Replacing residues in an antibody Fv against a DUF3630 domain-containing protein

The target is a DUF3630 domain-containing protein from Veronia.

Target sequence: MRIYLLAELTLLPYNPDSGRLILTTSALDFDSAESIATSFFDLIGATVKDSQQDADLLSWLLDFEGCPLMARAEHYSASLWLETMGDSGQEELLFLSQWLPSQMGIKIACF

Starting antibody Fv, heavy chain (HC) and light chain (LC), each numbered sequentially from its first residue: VH: EVQLVESGGGLIQPGGSLRLSCAASGFTFSSVWMSWVRQAPGKGLEWVSVISNGGNTNYADSVKGRFTISRDNSKNTLYLQMSSLRAEDTAVYYCARYILKKFSYWGQGTMVTVSS VL: DIQMTQSPFTLSASVGDRVTITCRASQSIGILLNWYQQKPGKAPKLLIYAASLLESGVPSRFSGSESGTDFTLTISSLQPEDFATYYCQQGFIFPLTFGQGTKVEIK

Co-folded model of the target and the binder:
Amino acid sequence: MRIYLLAELTLLPYNPDSGRLILTTSALDFDSAESIATSFFDLIGATVKDSQQDADLLSWLLDFEGCPLMARAEHYSASLWLETMGDSGQEELLFLSQWLPSQMGIKIACF
Amino acid sequence: EVQLVESGGGLIQPGGSLRLSCAASGFTFSSVWMSWVRQAPGKGLEWVSVISNGGNTNYADSVKGRFTISRDNSKNTLYLQMSSLRAEDTAVYYCARYILKKFSYWGQGTMVTVSS
Amino acid sequence: DIQMTQSPFTLSASVGDRVTITCRASQSIGILLNWYQQKPGKAPKLLIYAASLLESGVPSRFSGSESGTDFTLTISSLQPEDFATYYCQQGFIFPLTFGQGTKVEIK
């Protein structure tokens, strides 16, 4: 089954030490952030366990193949990102950083 | 620590049926995909079947219609119901955890021998 | 279905040698290529996933690379414990398929 993103996302270079995998899109605004984010969660096969909005920051607690990850979106920076939680998620983000470039609707940022 | 322990192998006649079990521990079983992979004596690895965390299944053509993969998340157990067994089904059957599109952990296997 | 063609079938090498095993996919699989090591009487052990990522606990002498549909496992300096059969496997599309294996023997 193919999952389609609602907007083209640009993947920034991933630094494993940062614990953050960052995507950007000019299509992300106050009205579109949730739908863009949930389409991305469907692409990677993550399940949303909880969500919260705090001012301009949307947050989701994800279950990604048994690994808890935090996702966040912020319209000011037009960003959607995944974060590690505690000591877990490093392998998962590293894998996603290698796999996402091959997915339709994912571009790689130039340096 | 991740553990996968297969059981239910044995000697069976052609046309017979057998159910394999795989007891899992050390991870959130209900969140991951699980698979069976087999290896005939002296031969290579052959993927048999996979079941998603949501219960969706896929099968190799060689076993489609004869084998059924299932899971019981309340017991952390993966199953393979085999029927209409043939001599070419003779193999060690491995239970494997399938995450990040890789077989990340394998059990020790259980031997199935199909012989007259 | 995607066929995975491994070469060589058997490889004889000495301790300390650089060993290279290749695997070709019959069509594009992106980077979804895994390498496993199997010793006699044991279950396979994952070495490399996503073509080039090293599994935790695997020695750094193992590495993987790709060019198009050609994938390579390299052991930079063969050790006595590396005598085993190596399998590639594509994780791109069902049915999941393995190469036929490469047996690495000491010479």
């Amino acid at each position: 089954m193919r999952i389609y993103l609602l907007a083209e996302l640009t993947l920034l270079p991933y630094n494993p030490d940062s614990g953050r995998l960052i995507l950007t899109t000019s299509a992300l605004d106050f009205d579109s952030a949730e739908s863009i984010a949930t389409s991305f969660f469907d692409l990677i096969g993550a399940t949303v366990k909880d969500s919260q909005q705090d001012a301009d920051l949307l947050s989701w607690l994800l279950d990604f193949e048994g690994c808890p990850l935090m996702a966040r979106a912020e319209h000011y920076s037009a960003s959607l990102w995944l974060e590690t939680m505690g000591d877990s998620g490093q392998e998962e983000l590293l894998f996603l950083s290698q796999w996402l470039p091959s997915q339709m609707g994912i571009k790689i940022a130039c340096f | 620590e991740v553990q996968l322990v297969e059981s239910g192998g044995g000697l069976i006649q052609p046309g017979g049926s057998l159910r394999l079990s795989c007891a899992a521990s050390g991870f959130t079983f209900s969140s991951v995909w699980m698979s069976w992979v087999r290896q005939a004596p002296g031969k290579g690895l052959e993927w048999v079947s996979v079941i998603s965390n949501g219960g969706n299944t896929n099968y190799a053509d060689s076993v489609k219609g004869r084998f059924t993969i299932s899971r019981d998340n309340s017991k952390n157990t993966l199953y393979l119901q085999m029927s209409s067994l043939r001599a070419e089904d003779t193999a060690v059957y491995y239970c494997a955890r399938y995450i990040l599109k890789k077989f990340s952990y394998w059990g020790q296997g259980t031997m199935v021998t199909v012989s007259s | 279905d995607i066929q995975m063609t491994q070469s060589p079938f058997t490889l004889s090498a000495s301790v300390g040698d650089r060993v290279t095993i290749t695997c070709r996919a019959s069509q594009s699989i992106g980077i979804l290529l895994n390498w496993y090591q199997q010793k006699p009487g044991k279950a396979p052990k994952l070495l490399i996933y996503a073509a080039s990522l090293l599994e935790s606990g695997v020695p750094s002498r193992f590495s993987g690379s790709e060019s198009g549909t050609d994938f390579t496992l390299t052991i930079s300096s063969l050790q006595p414990e590396d005598f085993a059969t190596y399998y590639c496997q594509q994780g791109f599309i069902f049915p999941l398929t393995f190469g036929q294996g490469t047996k690495v023997e000491i010479k």

The structures and the binding outcomes below are all computed, not measured, so an experiment could give different answers.

Trial 1 takes the starting design as the parent and makes three replacements, HC p.Leu100Gln / LC p.Leu32Lys / LC p.Tyr49Trp. What happens to predicted binding with this set is that it goes down, by a large margin, and the parent stays. In the parent, HC Leu100 (CDR-H3) packs against target Phe64, Glu91, Glu92 and Phe95, and its backbone hydrogen-bonds to Glu65. LC Leu32 (CDR-L1) packs on Phe95 and Trp99, and LC Tyr49 (framework) packs on Glu91 and Phe95 with a hydrogen bond to Glu91. For the variant, the model finds no pose it trusts, so no new contacts can be read. Two of the replacements put polar or charged groups where leucine met aromatic rings, which may contribute, but the trial cannot divide the blame.

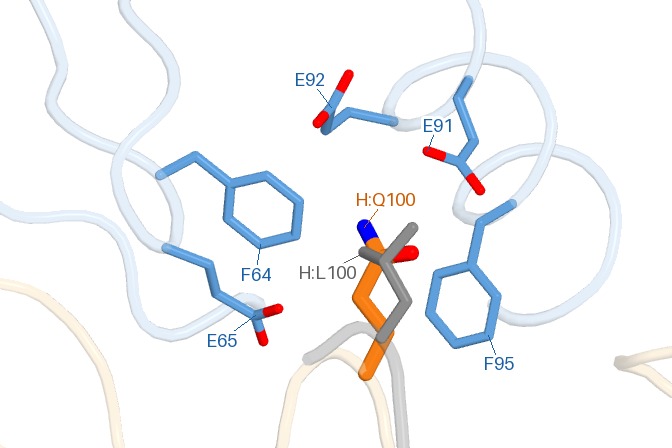
HC p.Leu100Gln laid onto the earlier design's pose, with the old side chain gray, the new one orange and target residues Phe64, Glu65, Glu91, Glu92 and Phe95 blue. Dashes in these pictures mark polar contacts in a single prediction; some don't hold up in repeat predictions, and the text doesn't count them.

Trial 2 returns to the same parent with HC p.Ser31Asp / LC p.Ile31Thr / LC p.Glu55Gly. It is this trio that is being evaluated, and the resulting binder is predicted to be a much looser binder of the target than the parent, which is kept. HC Ser31 (CDR-H1) hydrogen-bonds to target Asp63, LC Ile31 (CDR-L1) packs on Gln98, and LC Glu55 (CDR-L2) sits near Glu91, a like charge. The variant's pose cannot be relied on. Aspartate at HC 31 would face the acidic Asp63, so charge repulsion is a plausible part of the loss, though the other two replacements are not ruled out.

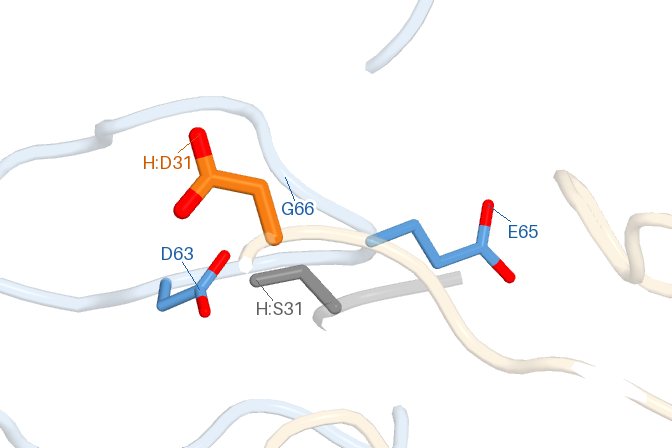
HC p.Ser31Asp, with target residues Asp63, Glu65 and Gly66.

Trial 3 makes one replacement, HC p.Val32Arg. The modelled interaction between the target and this variant suffers badly, and the parent stands. Val32, in CDR-H1, packs on target Glu65. No dependable pose comes back with arginine. Its positive charge might have been expected to suit a glutamate, so charge alone does not account for the result; the much larger side chain may simply not fit where valine did.

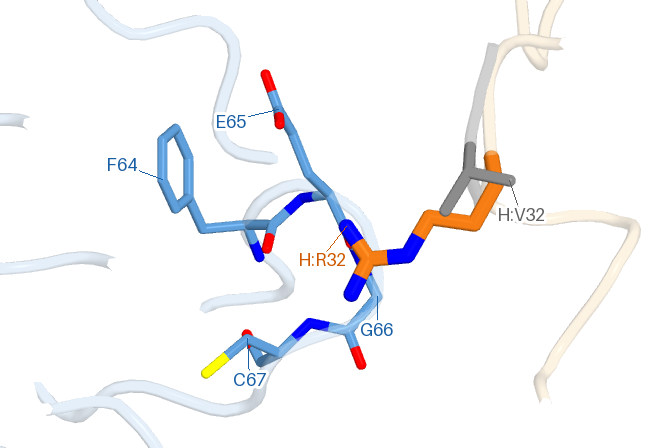
HC p.Val32Arg laid onto the earlier design's pose, with target residues Phe64, Glu65, Gly66 and Cys67.

Trial 4 tests LC p.Leu32Phe alone. When it is applied, contact with the target should weaken greatly, according to the prediction, and the parent is unchanged. Leu32 packs on target Phe95 and Trp99 from CDR-L1. Phenylalanine is also nonpolar, yet the model loses its confidence in the binding pose. Since greasy character is retained, the likelier problem is the size or shape of the ring.

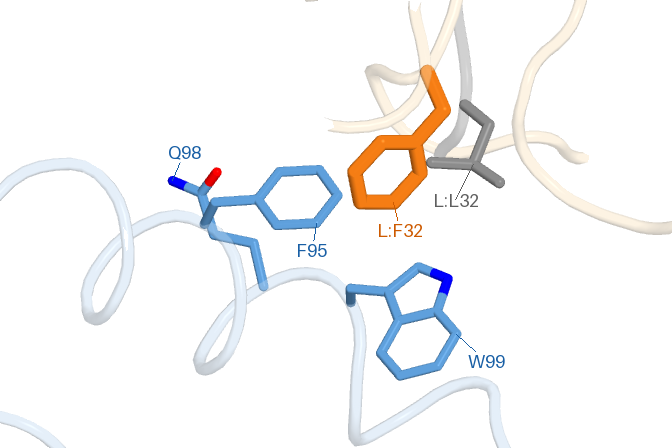
LC p.Leu32Phe, with target residues Phe95, Gln98 and Trp99.

Trial 5 isolates a replacement already seen in company, LC p.Tyr49Trp. Where it is made, this binder's predicted affinity slips a long way, so the parent keeps its tyrosine. Tyr49 is a framework residue that both packs on target Glu91 and Phe95 and hydrogen-bonds to Glu91. With tryptophan the modelled pose is not credible. The new side chain is aromatic too, but it is bulkier and has no hydroxyl, and either difference could matter.

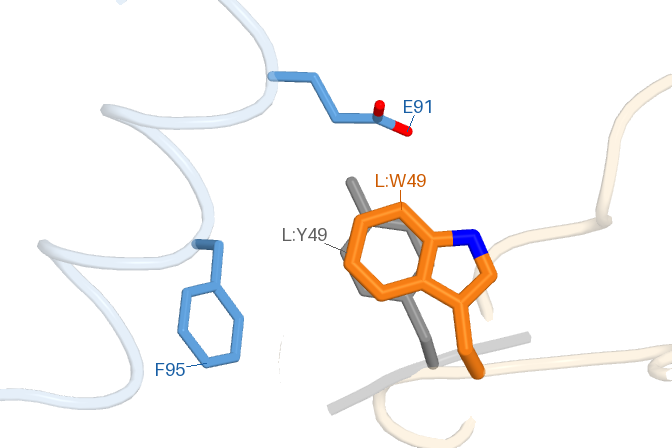
LC p.Tyr49Trp, with target residues Glu91 and Phe95.

Trial 6 stays at that position with LC p.Tyr49Met. Relative to the parent, it probably binds much worse in the model's estimation, and tyrosine remains. The contacts at stake are the same: packing on target Glu91 and Phe95, and the hydrogen bond to Glu91. Again there is no trustworthy pose to inspect. Methionine is nonpolar and flexible, but it offers neither a ring nor a hydroxyl, which may be why it cannot stand in for tyrosine.

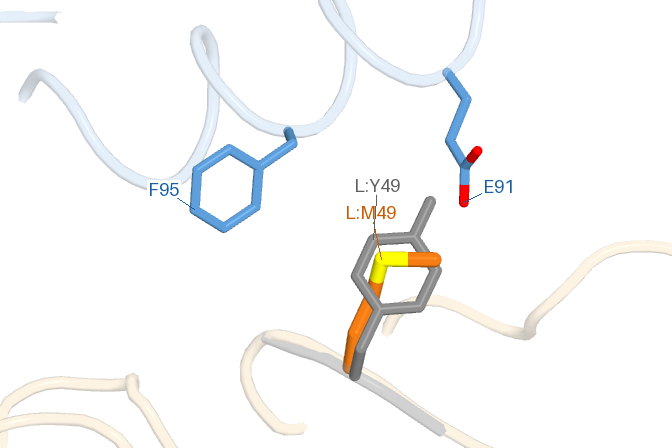
LC p.Tyr49Met laid onto the earlier design's pose, with target residues Glu91 and Phe95.

Trial 7 makes LC p.Glu55Gln. What happens to predicted binding with this replacement is that it stays put, and the parent is not replaced. Glu55, in CDR-L2, lies close to target Glu91, and two negative charges would be expected to repel. Glutamine removes the charge but makes only marginal contact with Glu91. The relief seems to be worth little here, perhaps because nothing new is gained in its place.

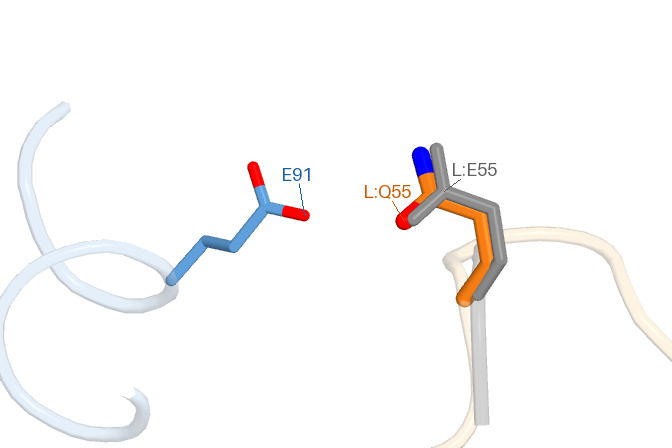
LC p.Glu55Gln, with target residue Glu91.

Trial 8 combines three light-chain replacements, LC p.Ile31Thr / LC p.Leu32His / LC p.Ala50Ile. It is this combination that is being evaluated, and the resulting binder is, by prediction, a far looser binder of the target than the parent, which carries on. In the parent, Ile31 packs on target Gln98, Leu32 on Phe95 and Trp99, and Ala50 (CDR-L2) on Phe95. The variant yields no usable pose. Histidine is more polar than the leucine it replaces, a possible handicap beside two aromatic residues, but the three effects cannot be separated.

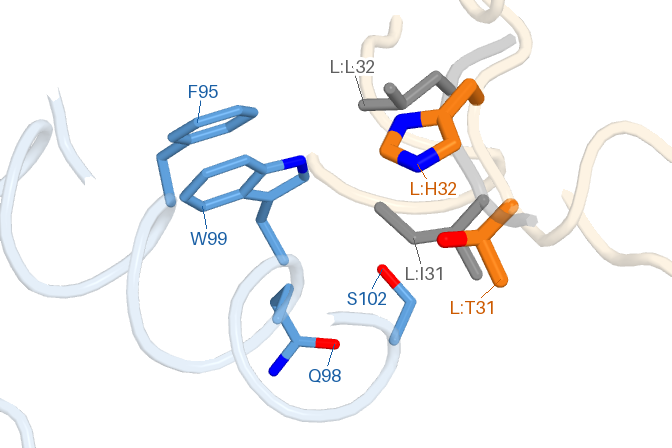
LC p.Leu32His and LC p.Ile31Thr laid onto the earlier design's pose, with target residues Phe95, Gln98, Trp99 and Ser102.

Trial 9 makes LC p.Ile93Asn. The interaction between the target and this variant is unaffected, as far as the model can tell, and the parent is retained. Residue 93 is in CDR-L3 and has no lasting contact with the target either as isoleucine or as asparagine. A change of polarity away from the interface would be expected to matter little.

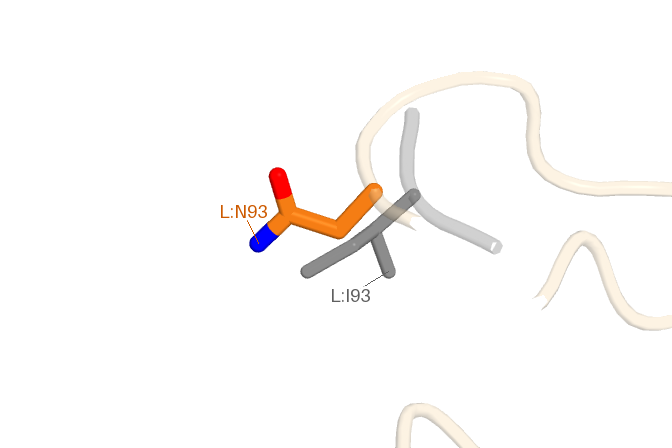
LC p.Ile93Asn, with no target residue close enough to be drawn.

Trial 10 comes back to the framework tyrosine with LC p.Tyr49Thr. When it is applied, contact with the target should weaken, the model predicts, and the parent holds. This time there is a pose to read, and it has shifted. Thr49 makes no lasting contact, so the packing on target Glu91 and Phe95 and the hydrogen bond to Glu91 are gone. HC Ser31 also loses its hydrogen bond to Asp63, LC Ala50 its packing on Phe95, and LC Leu53 its packing on Leu94. LC Phe92 gains packing on Ser102. Threonine keeps a hydroxyl but is small and has no ring, so it probably cannot fill tyrosine's place.

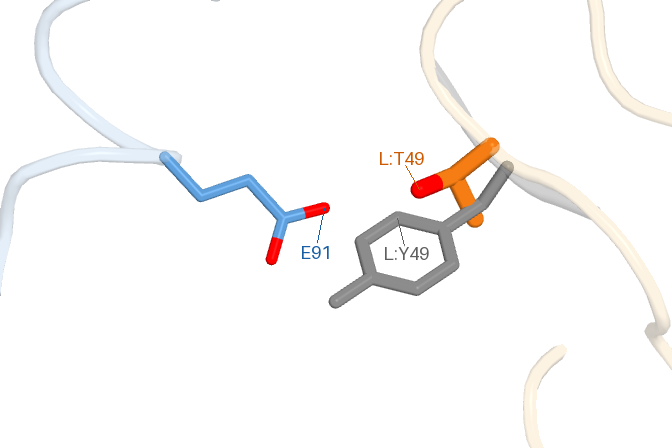
LC p.Tyr49Thr, with the old binder laid onto the new pose and target residue Glu91.

Trial 11 makes HC p.Ser31Ala / HC p.Lys101Asp / LC p.Leu32Met. Where these are made, this binder's predicted affinity slips heavily, and none is carried forward. The parent has HC Ser31 hydrogen-bonded to target Asp63, and both HC Lys101 (CDR-H3) and LC Leu32 packed on Phe95 and Trp99. No convincing pose survives. Lys101Asp swaps a positive charge for a negative one near an acidic stretch of the target, which may hurt, but the trial does not isolate it.

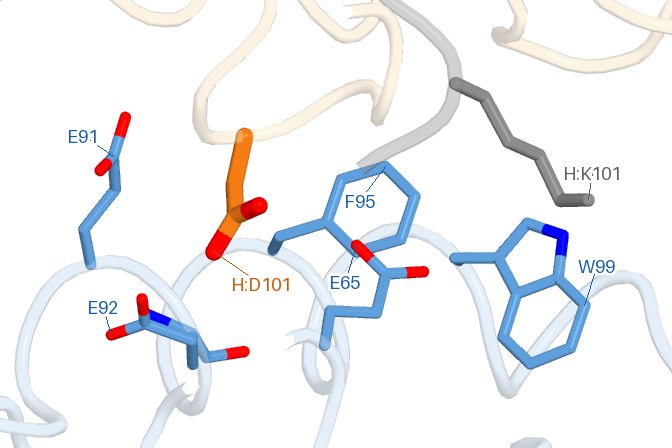
HC p.Lys101Asp laid onto the earlier design's pose, with target residues Glu65, Glu91, Glu92, Phe95 and Trp99.

Trial 12 makes LC p.Phe92Asn. Relative to the parent, it probably binds better, on the model's ranking, and it becomes the new parent. Position 92 is in CDR-L3, and neither phenylalanine nor asparagine there has a lasting contact with the target. The contacts therefore do not explain the gain.

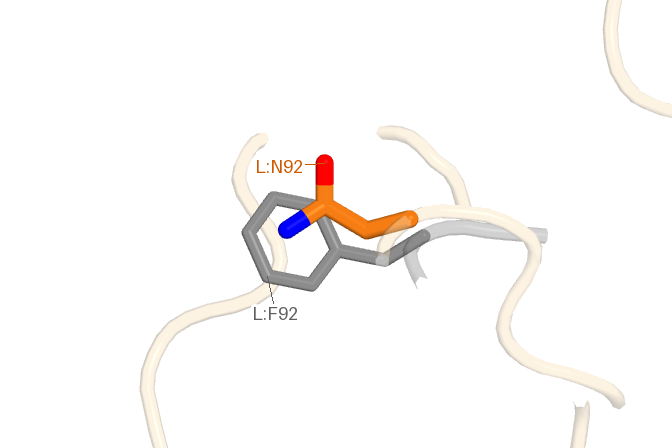
LC p.Phe92Asn, with no target residue close enough to be drawn.

Trial 13 builds on that parent with LC p.Ile29Val. What happens to predicted binding with this replacement is that it stays put, so isoleucine remains. Residue 29 belongs to CDR-L1 but keeps no lasting contact with the target before or after. Valine is only slightly smaller and equally nonpolar, so a neutral result is unsurprising.

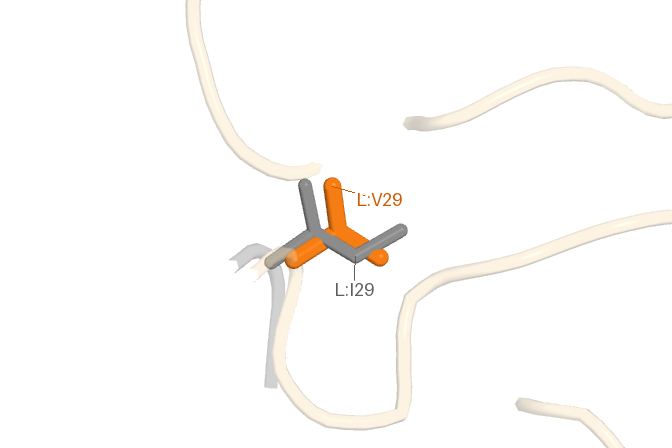
LC p.Ile29Val, with no target residue close enough to be drawn.

Trial 14 makes HC p.Gly54Arg / HC p.Ile99Lys / LC p.Gly91Ser. It is this set that is being evaluated, and the resulting binder is predicted to be a tighter binder of the target than the parent; all three replacements are carried forward. Gly54 (CDR-H2) had no lasting contact, whereas Arg54 hydrogen-bonds to target Thr47. At position 99 (CDR-H3), isoleucine packed on Glu65; lysine keeps that packing and adds a salt bridge with Glu92. LC residue 91 (CDR-L3) touches nothing lasting in either form. The new polar and charged contacts are a reasonable source of the gain, but the share owed to each replacement is unknown.

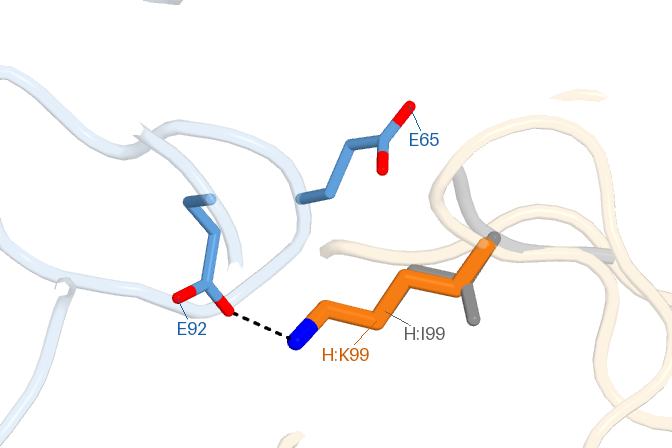
HC p.Ile99Lys, with target residues Glu65 and Glu92.

Trial 15 makes HC p.Ser31Phe / HC p.Arg54Glu / LC p.Tyr49Asp. The modelled interaction between the target and this variant suffers severely, and the parent is kept. The pose moves. Phe31 only grazes target Glu65 and Gly66 in place of serine's hydrogen bond to Asp63. Glu54 gives up the hydrogen bond to Thr47 for a salt bridge with Lys49, but lies near the like-charged Asp63. Asp49 holds none of tyrosine's contacts. HC Lys99 loses its packing on Glu65, Lys101 its packing on Trp99, and Lys102 its salt bridge with Glu91. New contacts from HC Trp33 to Glu65, HC Asn53 to Asp63 and LC Ile31 to Trp99 do not appear to compensate. Added negative charge may contribute, though the three replacements came together.

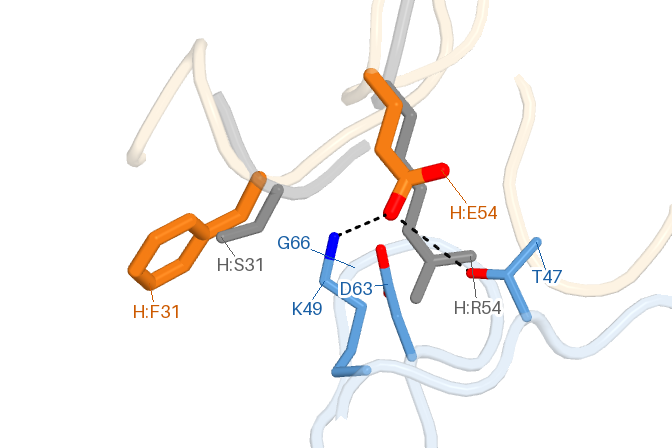
HC p.Arg54Glu and HC p.Ser31Phe, with the old binder laid onto the new pose and target residues Thr47, Lys49, Asp63 and Gly66.

Trial 16 makes HC p.Lys102Ala. When it is applied, contact with the target should strengthen, on the model's prediction, and alanine enters the new parent. Lys102, in CDR-H3, formed a salt bridge with target Glu91, and Ala102 has no lasting contact. Nearby, the side chain of HC Lys99 gains a hydrogen bond to the backbone of Glu65 but loses its salt bridge with Glu92, and LC Leu53 no longer packs on Gln98. More is lost than gained on this list, so the contacts do not account for the improvement.

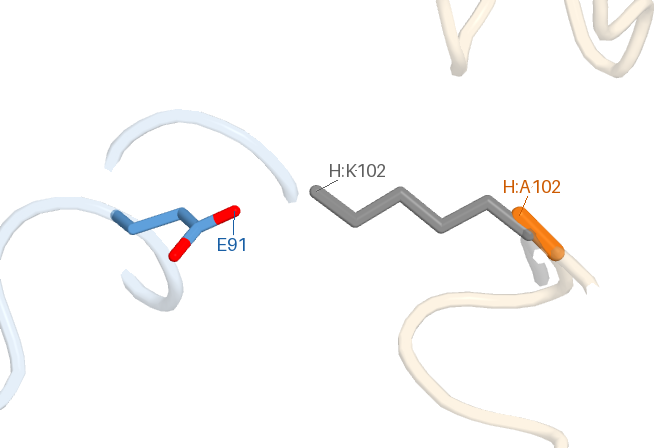
HC p.Lys102Ala, with target residue Glu91.

Trial 17 makes LC p.Ile93Asp. Where it is made, this binder's predicted affinity is preserved, and the parent keeps isoleucine. As with asparagine earlier, residue 93 has no lasting contact before or after. Even a negative charge appears to be tolerated at this spot.

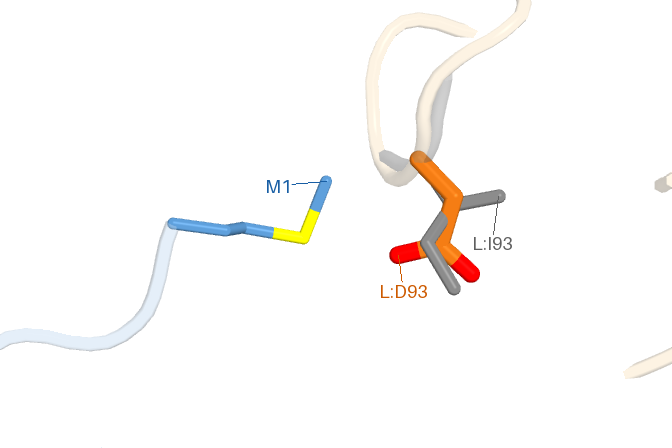
LC p.Ile93Asp, with target residue Met1.

Trial 18 makes HC p.Val32Ile. Relative to the parent, it probably binds the same, by the model's estimate, and valine stays. Isoleucine packs on target Glu65 just as valine does. HC Lys99 regains its salt bridge with Glu92 and loses its hydrogen bond to the backbone of Glu65, an exchange that seems to balance out. A slightly larger nonpolar side chain is evidently acceptable here in the model.

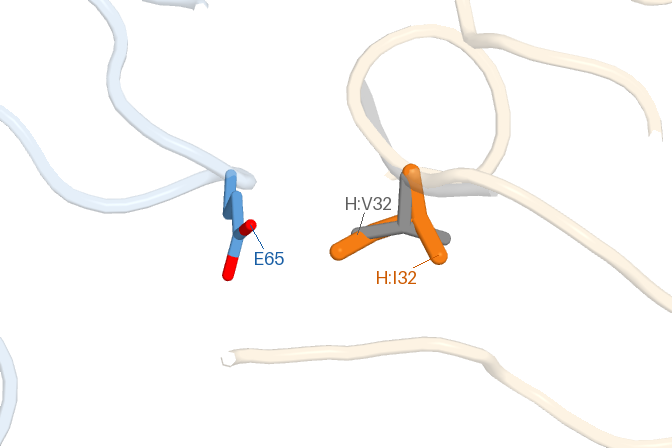
HC p.Val32Ile, with target residue Glu65.

The overall best is the parent left standing after trial 18. It carries HC p.Gly54Arg / HC p.Ile99Lys / HC p.Lys102Ala / LC p.Gly91Ser / LC p.Phe92Asn, and is predicted to bind far better than the starting design.

Final design: VH: EVQLVESGGGLIQPGGSLRLSCAASGFTFSSVWMSWVRQAPGKGLEWVSVISNRGNTNYADSVKGRFTISRDNSKNTLYLQMSSLRAEDTAVYYCARYKLKAFSYWGQGTMVTVSS VL: DIQMTQSPFTLSASVGDRVTITCRASQSIGILLNWYQQKPGKAPKLLIYAASLLESGVPSRFSGSESGTDFTLTISSLQPEDFATYYCQQSNIFPLTFGQGTKVEIK

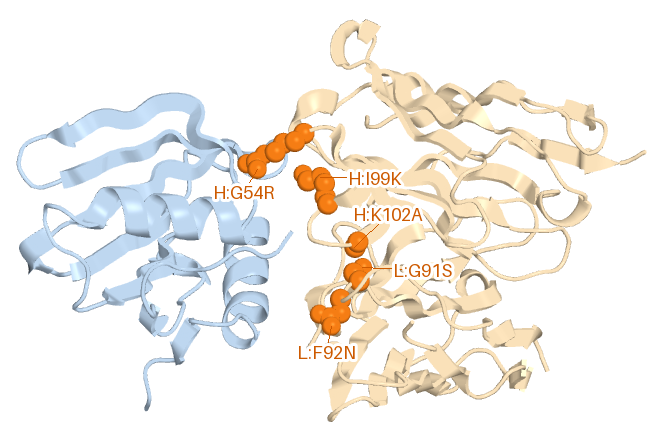
The whole final complex, with the target pale blue, the binder pale orange and the side chains that differ from the start as orange spheres.

What does this target want from a binder? The predictions favor a nonpolar and aromatic core around target Phe95 and Trp99, edged by contacts to its acidic residues. LC Tyr49 is the clearest case: tryptophan, methionine and threonine each lower predicted binding on their own, so the position seems to need both a ring and a hydroxyl. LC Leu32 is best left as leucine; phenylalanine fails alone, while lysine, histidine and methionine fail only in combinations. HC Leu100 has broad contacts and is worth keeping, but it too was changed only in company. HC Val32 wants a modest nonpolar side chain: isoleucine is accepted and arginine is not.

Around the acidic residues, lysine at HC 99 and arginine at HC 54 look favorable, though they arrived together. Positive charge is no universal remedy, since replacing HC Lys102 with alanine is predicted to help. Adding negative charge at HC 31, 54 or 101 is best avoided, with the caution that each case was mixed with other changes. HC Ser31 is safest as serine on the same limited evidence. LC 29 and 93 tolerate the replacements tried, and LC Glu55 tolerates glutamine, while asparagine at LC 92 helps for reasons the contacts do not show.